Shaping a minibinder against a Bradyrhizobium response regulator

The starting design is an 80-residue minibinder that lays its fourth strand alongside a strand of its target, a putative two-component response regulatory protein from Bradyrhizobium. Backbone hydrogen bonds join the two strands, while the binder's third strand meets a target helix and its second helix rests largely against target loops.

Target sequence: MPRVLVVDDQKDVRAMISMVLRVNQFEVVEAGTAPDGLKLFRAQTFDVVIVDIYLEESNGLDLVSEMRRLVPDVPVVAVSGMSAFDGAAMSDELTRVVYLQKPFRPGELMNAVEMARTAVEGRAAAALSACAG

Starting design: QTTTIANESVSIKFTLLEDDILNVTITDKDGREMFITLPGMTEKMVEEMVRRLREALDKSLLSLKEAGRLVIKIYRELQQ

Predicted complex (target, then binder):
Amino acid sequence: MPRVLVVDDQKDVRAMISMVLRVNQFEVVEAGTAPDGLKLFRAQTFDVVIVDIYLEESNGLDLVSEMRRLVPDVPVVAVSGMSAFDGAAMSDELTRVVYLQKPFRPGELMNAVEMARTAVEGRAAAALSACAG
Amino acid sequence: QTTTIANESVSIKFTLLEDDILNVTITDKDGREMFITLPGMTEKMVEEMVRRLREALDKSLLSLKEAGRLVIKIYRELQQ
């Protein structure tokens, strides 16, 4: 059963995301802050992470950068609200991140999750097909 | 339903799914990719977004970040 880490400081949004993922047979681990999210990420293996870009006193993409330093191809969905998302948080350095705009419906969340997982599978599959090892 | 536009710096692929979900894939010359999932995008909105982005690509080379920001900017304008 795939495991997802959800990092969002808004309890109602985090609960909705978790409910949708659990209905779709994900094991969900939640964090309300970037430090707690990183602590949980270091302690467990996750098949996908969902991170709100605007966390309290933090840029969620800085958390993503740290996660990718630890696990380079971890699948990532970065979530943002329209009014707060100005694209300045996006990074040329972070590749294969799926940016999901709020508000979204359950199907849009699940599409983003599958897109994030597929984006890194293609890279892993290409590395394996090199067959040099 | 897939449309792709490109210039020398980026390629932008638009995939419109059921339920008005638009998936946008941006790839730069270095093979870096950015994916954006946009709720509430009708066929008419997608056509207009493609038109505006094609015009922008005809006029300038954009980095991955600049193309992503422009997609989001146009999305916000279309949602008003």

The structures here are computed, and every effect on binding is a judgment drawn from how a predicted interface was rated, with nothing measured. Each mutant is made from the best binder so far, the incumbent, and compared with it.

What do N23Q and I72F do together? The mutant is about as good a predicted binder as the start, which stays the incumbent. On the third strand, Gln23 keeps contact with target Met115 but loses the hydrogen bond to target Asn111. On the second helix, Phe72 adds target Phe85 and Tyr99 to its partners, while binder Leu38 and Pro39 lose target Gln101 and Phe104, respectively. Gains and losses may cancel.

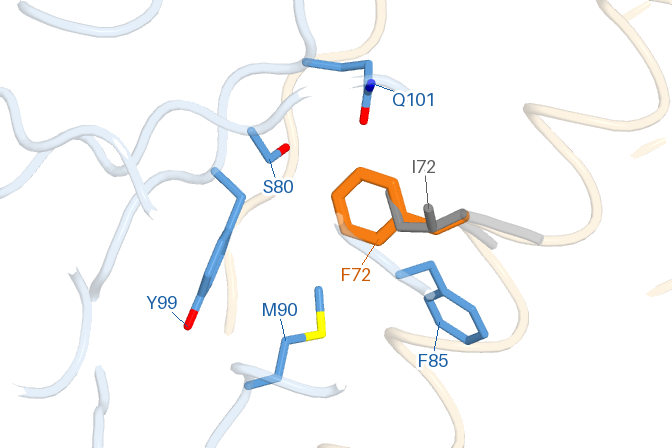
I72F is shown near target Phe85, Met90, Tyr99 and Gln101, with the old side chain gray, the new one orange and target residues blue. The close-ups each come from a single predicted structure, whose polar contacts are dashed; the text follows the consensus of the predictions, so the two can differ.

How does I72L fare alone? Predicted binding is essentially unchanged, and the change is dropped. Leu72 still touches target Gln101 and trades target Met90 for Phe85, one hydrophobic partner for another.

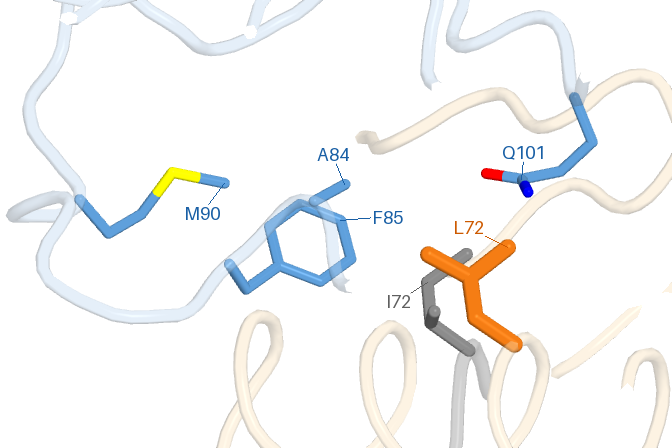
I72L is shown with target Phe85, Met90 and Gln101.

What happens with F35E, in the fourth strand? This is a far poorer predicted binder. The original Phe35 lies against target Arg96, Val98, Met115 and Ala119, and its backbone pairs with target Val97 and Tyr99. The mutant cannot be placed reliably, but a charged carboxylate is probably costly in this mostly nonpolar patch.

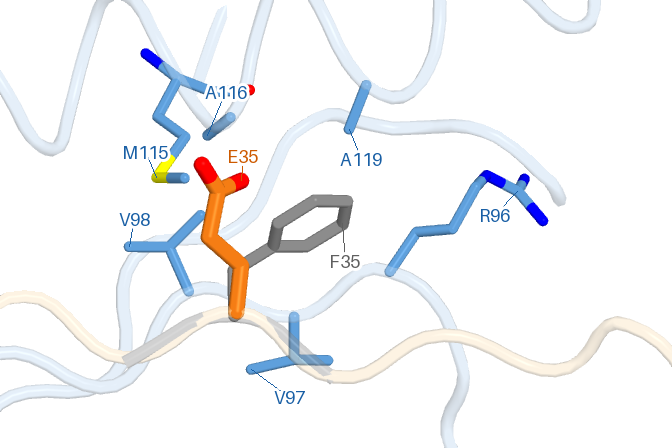
F35E is laid onto the earlier design's pose beside target Arg96, Val98, Met115 and Ala119.

Does Y75N, in the second helix, make a difference? It gives a comparable predicted binder, so the incumbent stands. Tyr75 rests against target Met82 and Gln101, whereas Asn75 hydrogen-bonds to that glutamine. Binder Arg69 also gains a hydrogen bond to the backbone of target Asp86, so polar contacts may offset the lost ring.

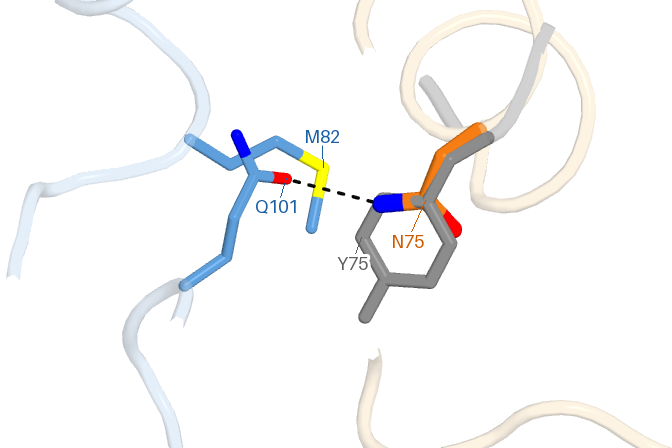
Y75N is shown with target Met82 and Gln101.

What about F35V with Q79Y? The pair makes a poorer predicted binder, with no dependable pose. Valine is hydrophobic but may be too short to cover the patch under Phe35. The second change replaces a helix residue that touches target Met82, and it could share the blame.

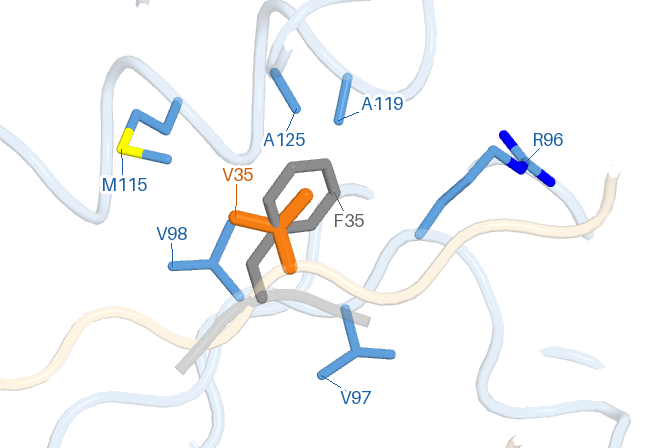
F35V is shown near target Arg96, Val98, Met115 and Ala119.

How do N23E and F35L compare with the incumbent? The result is a poorer predicted binder whose placement is uncertain. Leucine lacks the broad, flat face of Phe35, and Glu23 puts a charge where a neutral amide bonded to target Asn111. Either could matter, and both positions adjoin target Met115 in the incumbent.

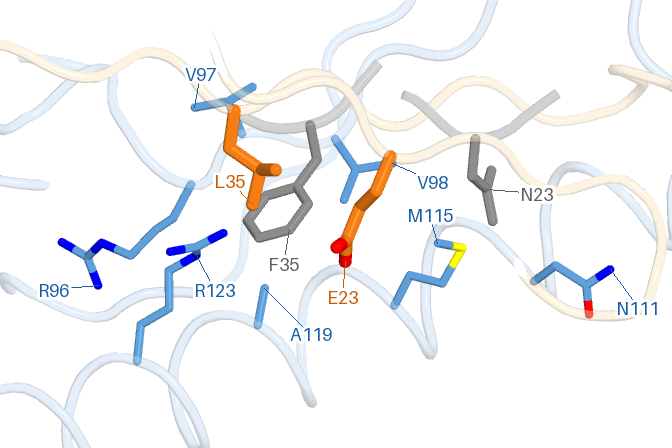
F35L and N23E are shown with target Val98, Asn111, Met115 and Ala119.

What follows from E33R and G68D? The mutant is a far poorer predicted binder, and its contacts cannot be trusted. In the incumbent, Glu33 on the fourth strand bonds through its backbone to target Thr95 and Arg96, and Gly68 in the second helix just grazes target Met90. Arg33 might be repelled by target Arg96, while Asp68 might crowd a charge against the methionine.

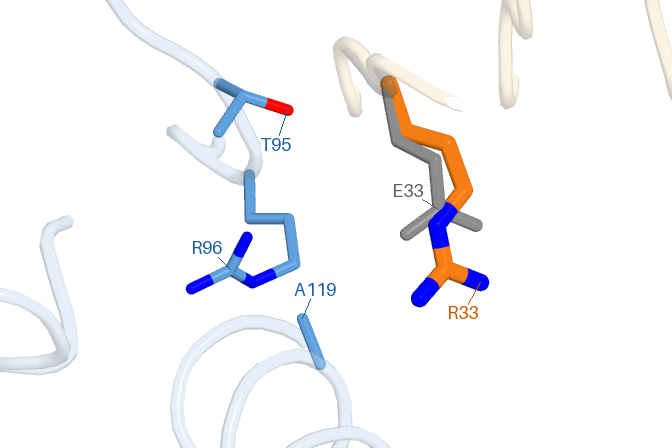
E33R is laid onto the earlier design's pose near target Thr95, Arg96 and Ala119.

Where does N23L with I36L land? It is a poorer predicted binder, without a clear position on the target. Leu23 cannot make the side-chain hydrogen bond to target Asn111. Ile36 only brushes target Met90 and Tyr99, but its branching near the backbone suits the fourth strand, so replacing it could also carry a cost.

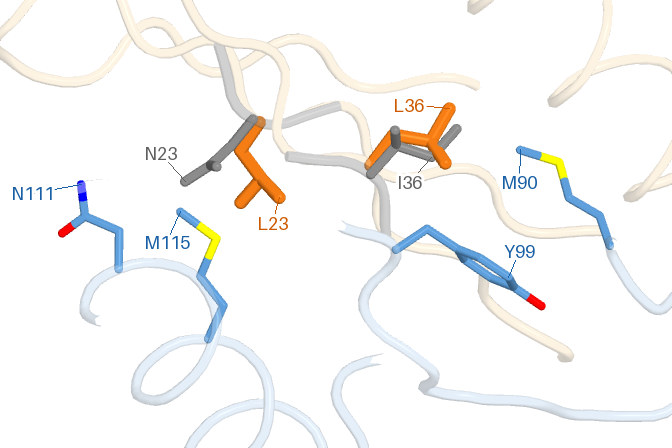
N23L and I36L are shown with target Met90, Tyr99, Asn111 and Met115.

What is the effect of F35S and I72V? They yield a far poorer predicted binder, with no reliable pose. Small, polar serine would leave the patch around target Val98 and Met115 largely uncovered, and valine shortens the side chain facing target Met90. The effects are not separated, though every mutant lacking Phe35 falls behind.

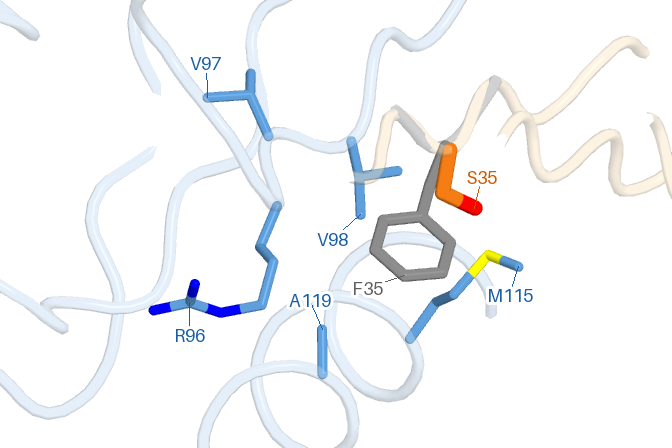
F35S is laid onto the earlier design's pose beside target Arg96, Val98, Met115 and Ala119.

And E33N by itself? This mutant is a poorer predicted binder, and how it sits is unresolved. Asparagine could make the same backbone bonds as Glu33, so the contacts do not explain the result. One possibility, consistent with E33R too, is that a negative charge helps near target Arg96.

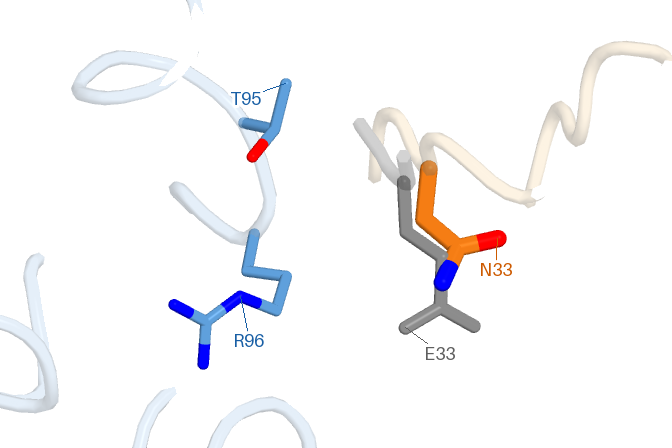
E33N is shown with target Thr95 and Arg96.

What comes of D19Y with R32N? A poorer predicted binder results, with no trustworthy placement. Asp19, in a binder loop, has a backbone hydrogen bond to target Arg105, while Arg32 on the fourth strand bonds to the backbone of target Asp92 and touches target Thr95. The lost charge at position 19 or the shorter reach at position 32 could be responsible.

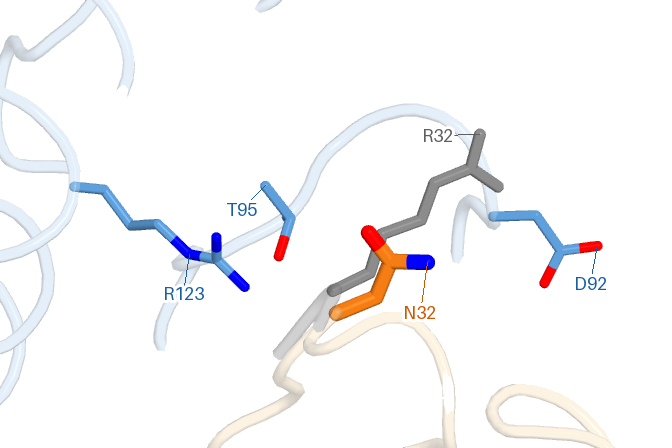
R32N is shown near target Asp92, Thr95 and Arg123.

How does I21T do alongside I72F? As a predicted binder it is level with the start, and neither change is kept. On the third strand, Thr21 retains the contact Ile21 has with target Glu108 and adds a hydrogen bond to it. Phe72 gains target Phe85 and Tyr99 but leaves Met90. An added hydrogen bond need not bring a net gain, perhaps because its partners must give up water.

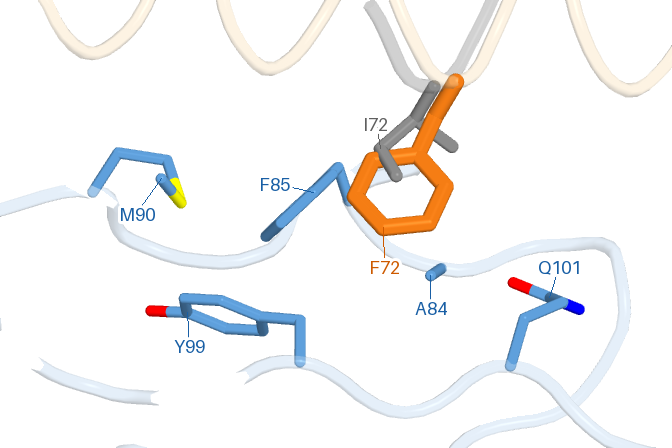
I72F is shown with target Phe85, Met90, Tyr99 and Gln101.

What if I72F is paired with K65S? This is a better predicted binder, and it becomes the incumbent. In the second helix, Ser65 keeps the lysine's contact with target Met90 and its backbone bond to target Asp92, and adds a side-chain hydrogen bond to that aspartate. Phe72 meets target Phe85, Met90 and Tyr99, while both it and binder Leu38 lose target Gln101. The earlier pairs containing I72F were neutral, which points toward serine, but K65S is not tested alone.

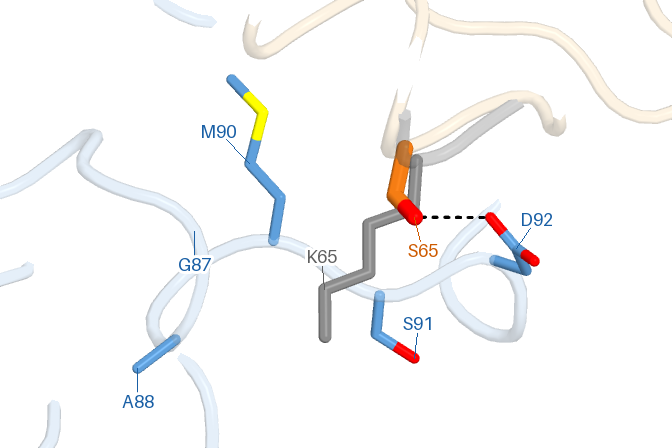
K65S is shown with target Met90, Ser91 and Asp92.

What does I21M do on this background? The mutant is a far better predicted binder and takes over as incumbent. Ile21 touches target Glu108, whereas Met21 reaches both Glu108 and Asn111 on the target helix. Binder Leu38 also regains target Gln101. The longer, flexible side chain probably follows the helix surface in a way that isoleucine and threonine cannot.

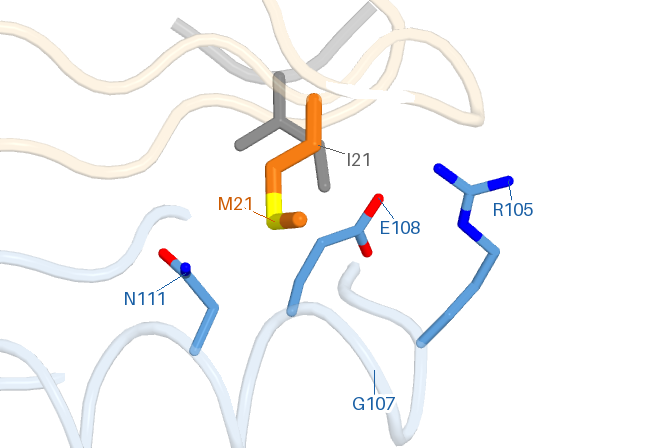
I21M is shown near target Arg105, Gly107, Glu108 and Asn111.

How does R32Y turn out? It is a poorer predicted binder, so Arg32 stays. In this incumbent the arginine lies against target Thr95. Tyrosine keeps that contact and adds target Glu93, and binder Ser63 gains a hydrogen bond to target Asp92. These additions do not account for the decline, which may reflect losing a positive charge beside an acidic loop.

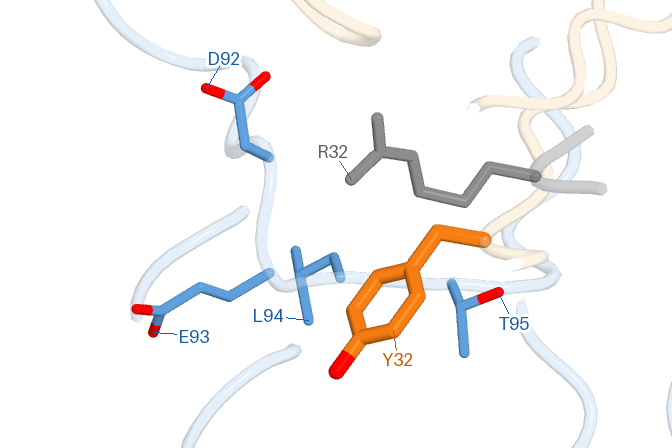
R32Y is shown with target Asp92, Glu93, Leu94 and Thr95.

What about S65I and R69W, both in the second helix? Together they give a far poorer predicted binder that cannot be positioned with confidence. In the incumbent, Ser65 sits against target Met90, and Arg69 only skims target Asp86 and Met90. Two bulky hydrophobic groups may fit badly against this loop, though their separate roles are unknown.

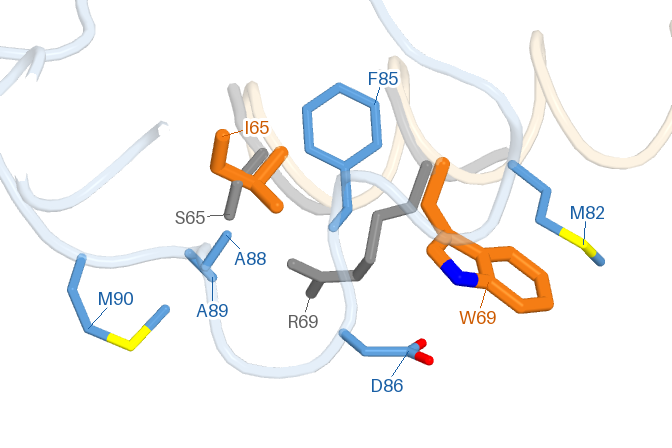
S65I and R69W are shown near target Phe85, Asp86 and Met90.

What happens when T37V is combined with F72I, which restores the original isoleucine? The mutant is a better predicted binder, and both changes carry forward. On the fourth strand, Val37 preserves the backbone bonds to target Tyr99 and Gln101 and the contact with target Leu100, and now also touches target Ala112. A methyl in place of a hydroxyl plausibly suits these nonpolar neighbors. Ile72 exchanges target Tyr99 for Met90, and binder Arg76 gains a bond to the backbone of target Met82, so neither change can take sole credit.

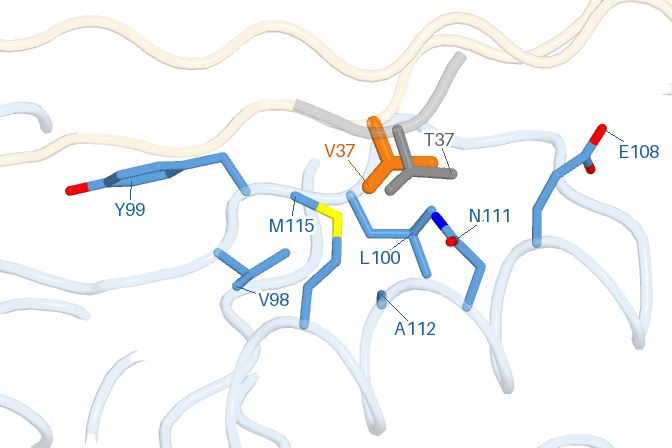
T37V is shown with target Tyr99, Leu100 and Ala112.

How does L38Y, next along the strand, compare? It is a poorer predicted binder and is set aside. Tyr38 touches target Gln101 as leucine does, and binder Val37 gains target Glu108. However, binder Ile72 swaps target Gln101 for Asp86, and binder Arg76 loses both its hydrogen bond and its packing with target Met82. The larger ring may nudge the second helix out of place.

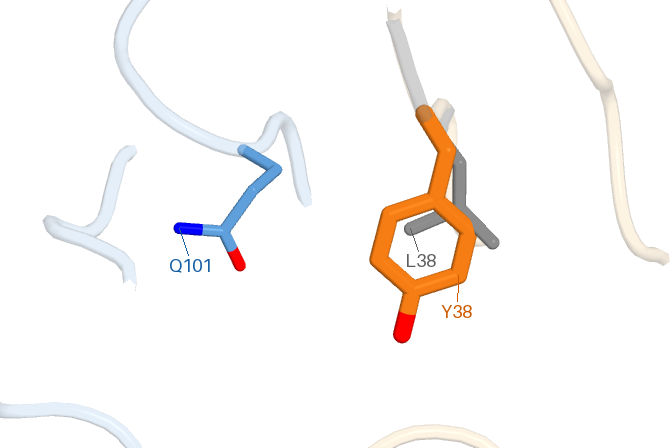
L38Y is shown beside target Gln101.

The best design of the series carries I21M, T37V and K65S. It is a far better predicted binder than the start, and its interface is modelled with confidence.

Final design: QTTTIANESVSIKFTLLEDDMLNVTITDKDGREMFIVLPGMTEKMVEEMVRRLREALDKSLLSLSEAGRLVIKIYRELQQ

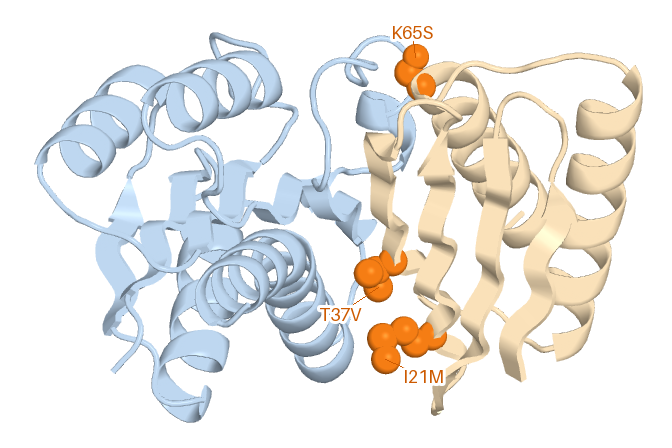
The final complex is shown with the target pale blue, the binder pale orange and the side chains that differ from the start as orange spheres.

Against this target, the predictions favor a binder strand whose positions 33, 35 and 37 pair with the target backbone between Arg96 and Gln101. That strand does best with aromatic Phe35 over target Val98, Met115 and Ala119, small nonpolar Val37 by target Leu100 and Ala112, and Arg32 and Glu33 keeping their charges. Facing the target helix, long, flexible Met21 gives the clearest single gain, and Asn23 supplies an amide for target Asn111. On the binder helix, the favored design puts small, polar Ser65 beside target Asp92 and a hydrophobic residue at position 72, where the exact shape seems to matter less.

The predictions argue against small or charged residues at binder position 35 and against tyrosine at 32 or 38. On the evidence of paired changes only, they also discourage bulky hydrophobic groups at binder positions 65 and 69 and an aspartate at 68.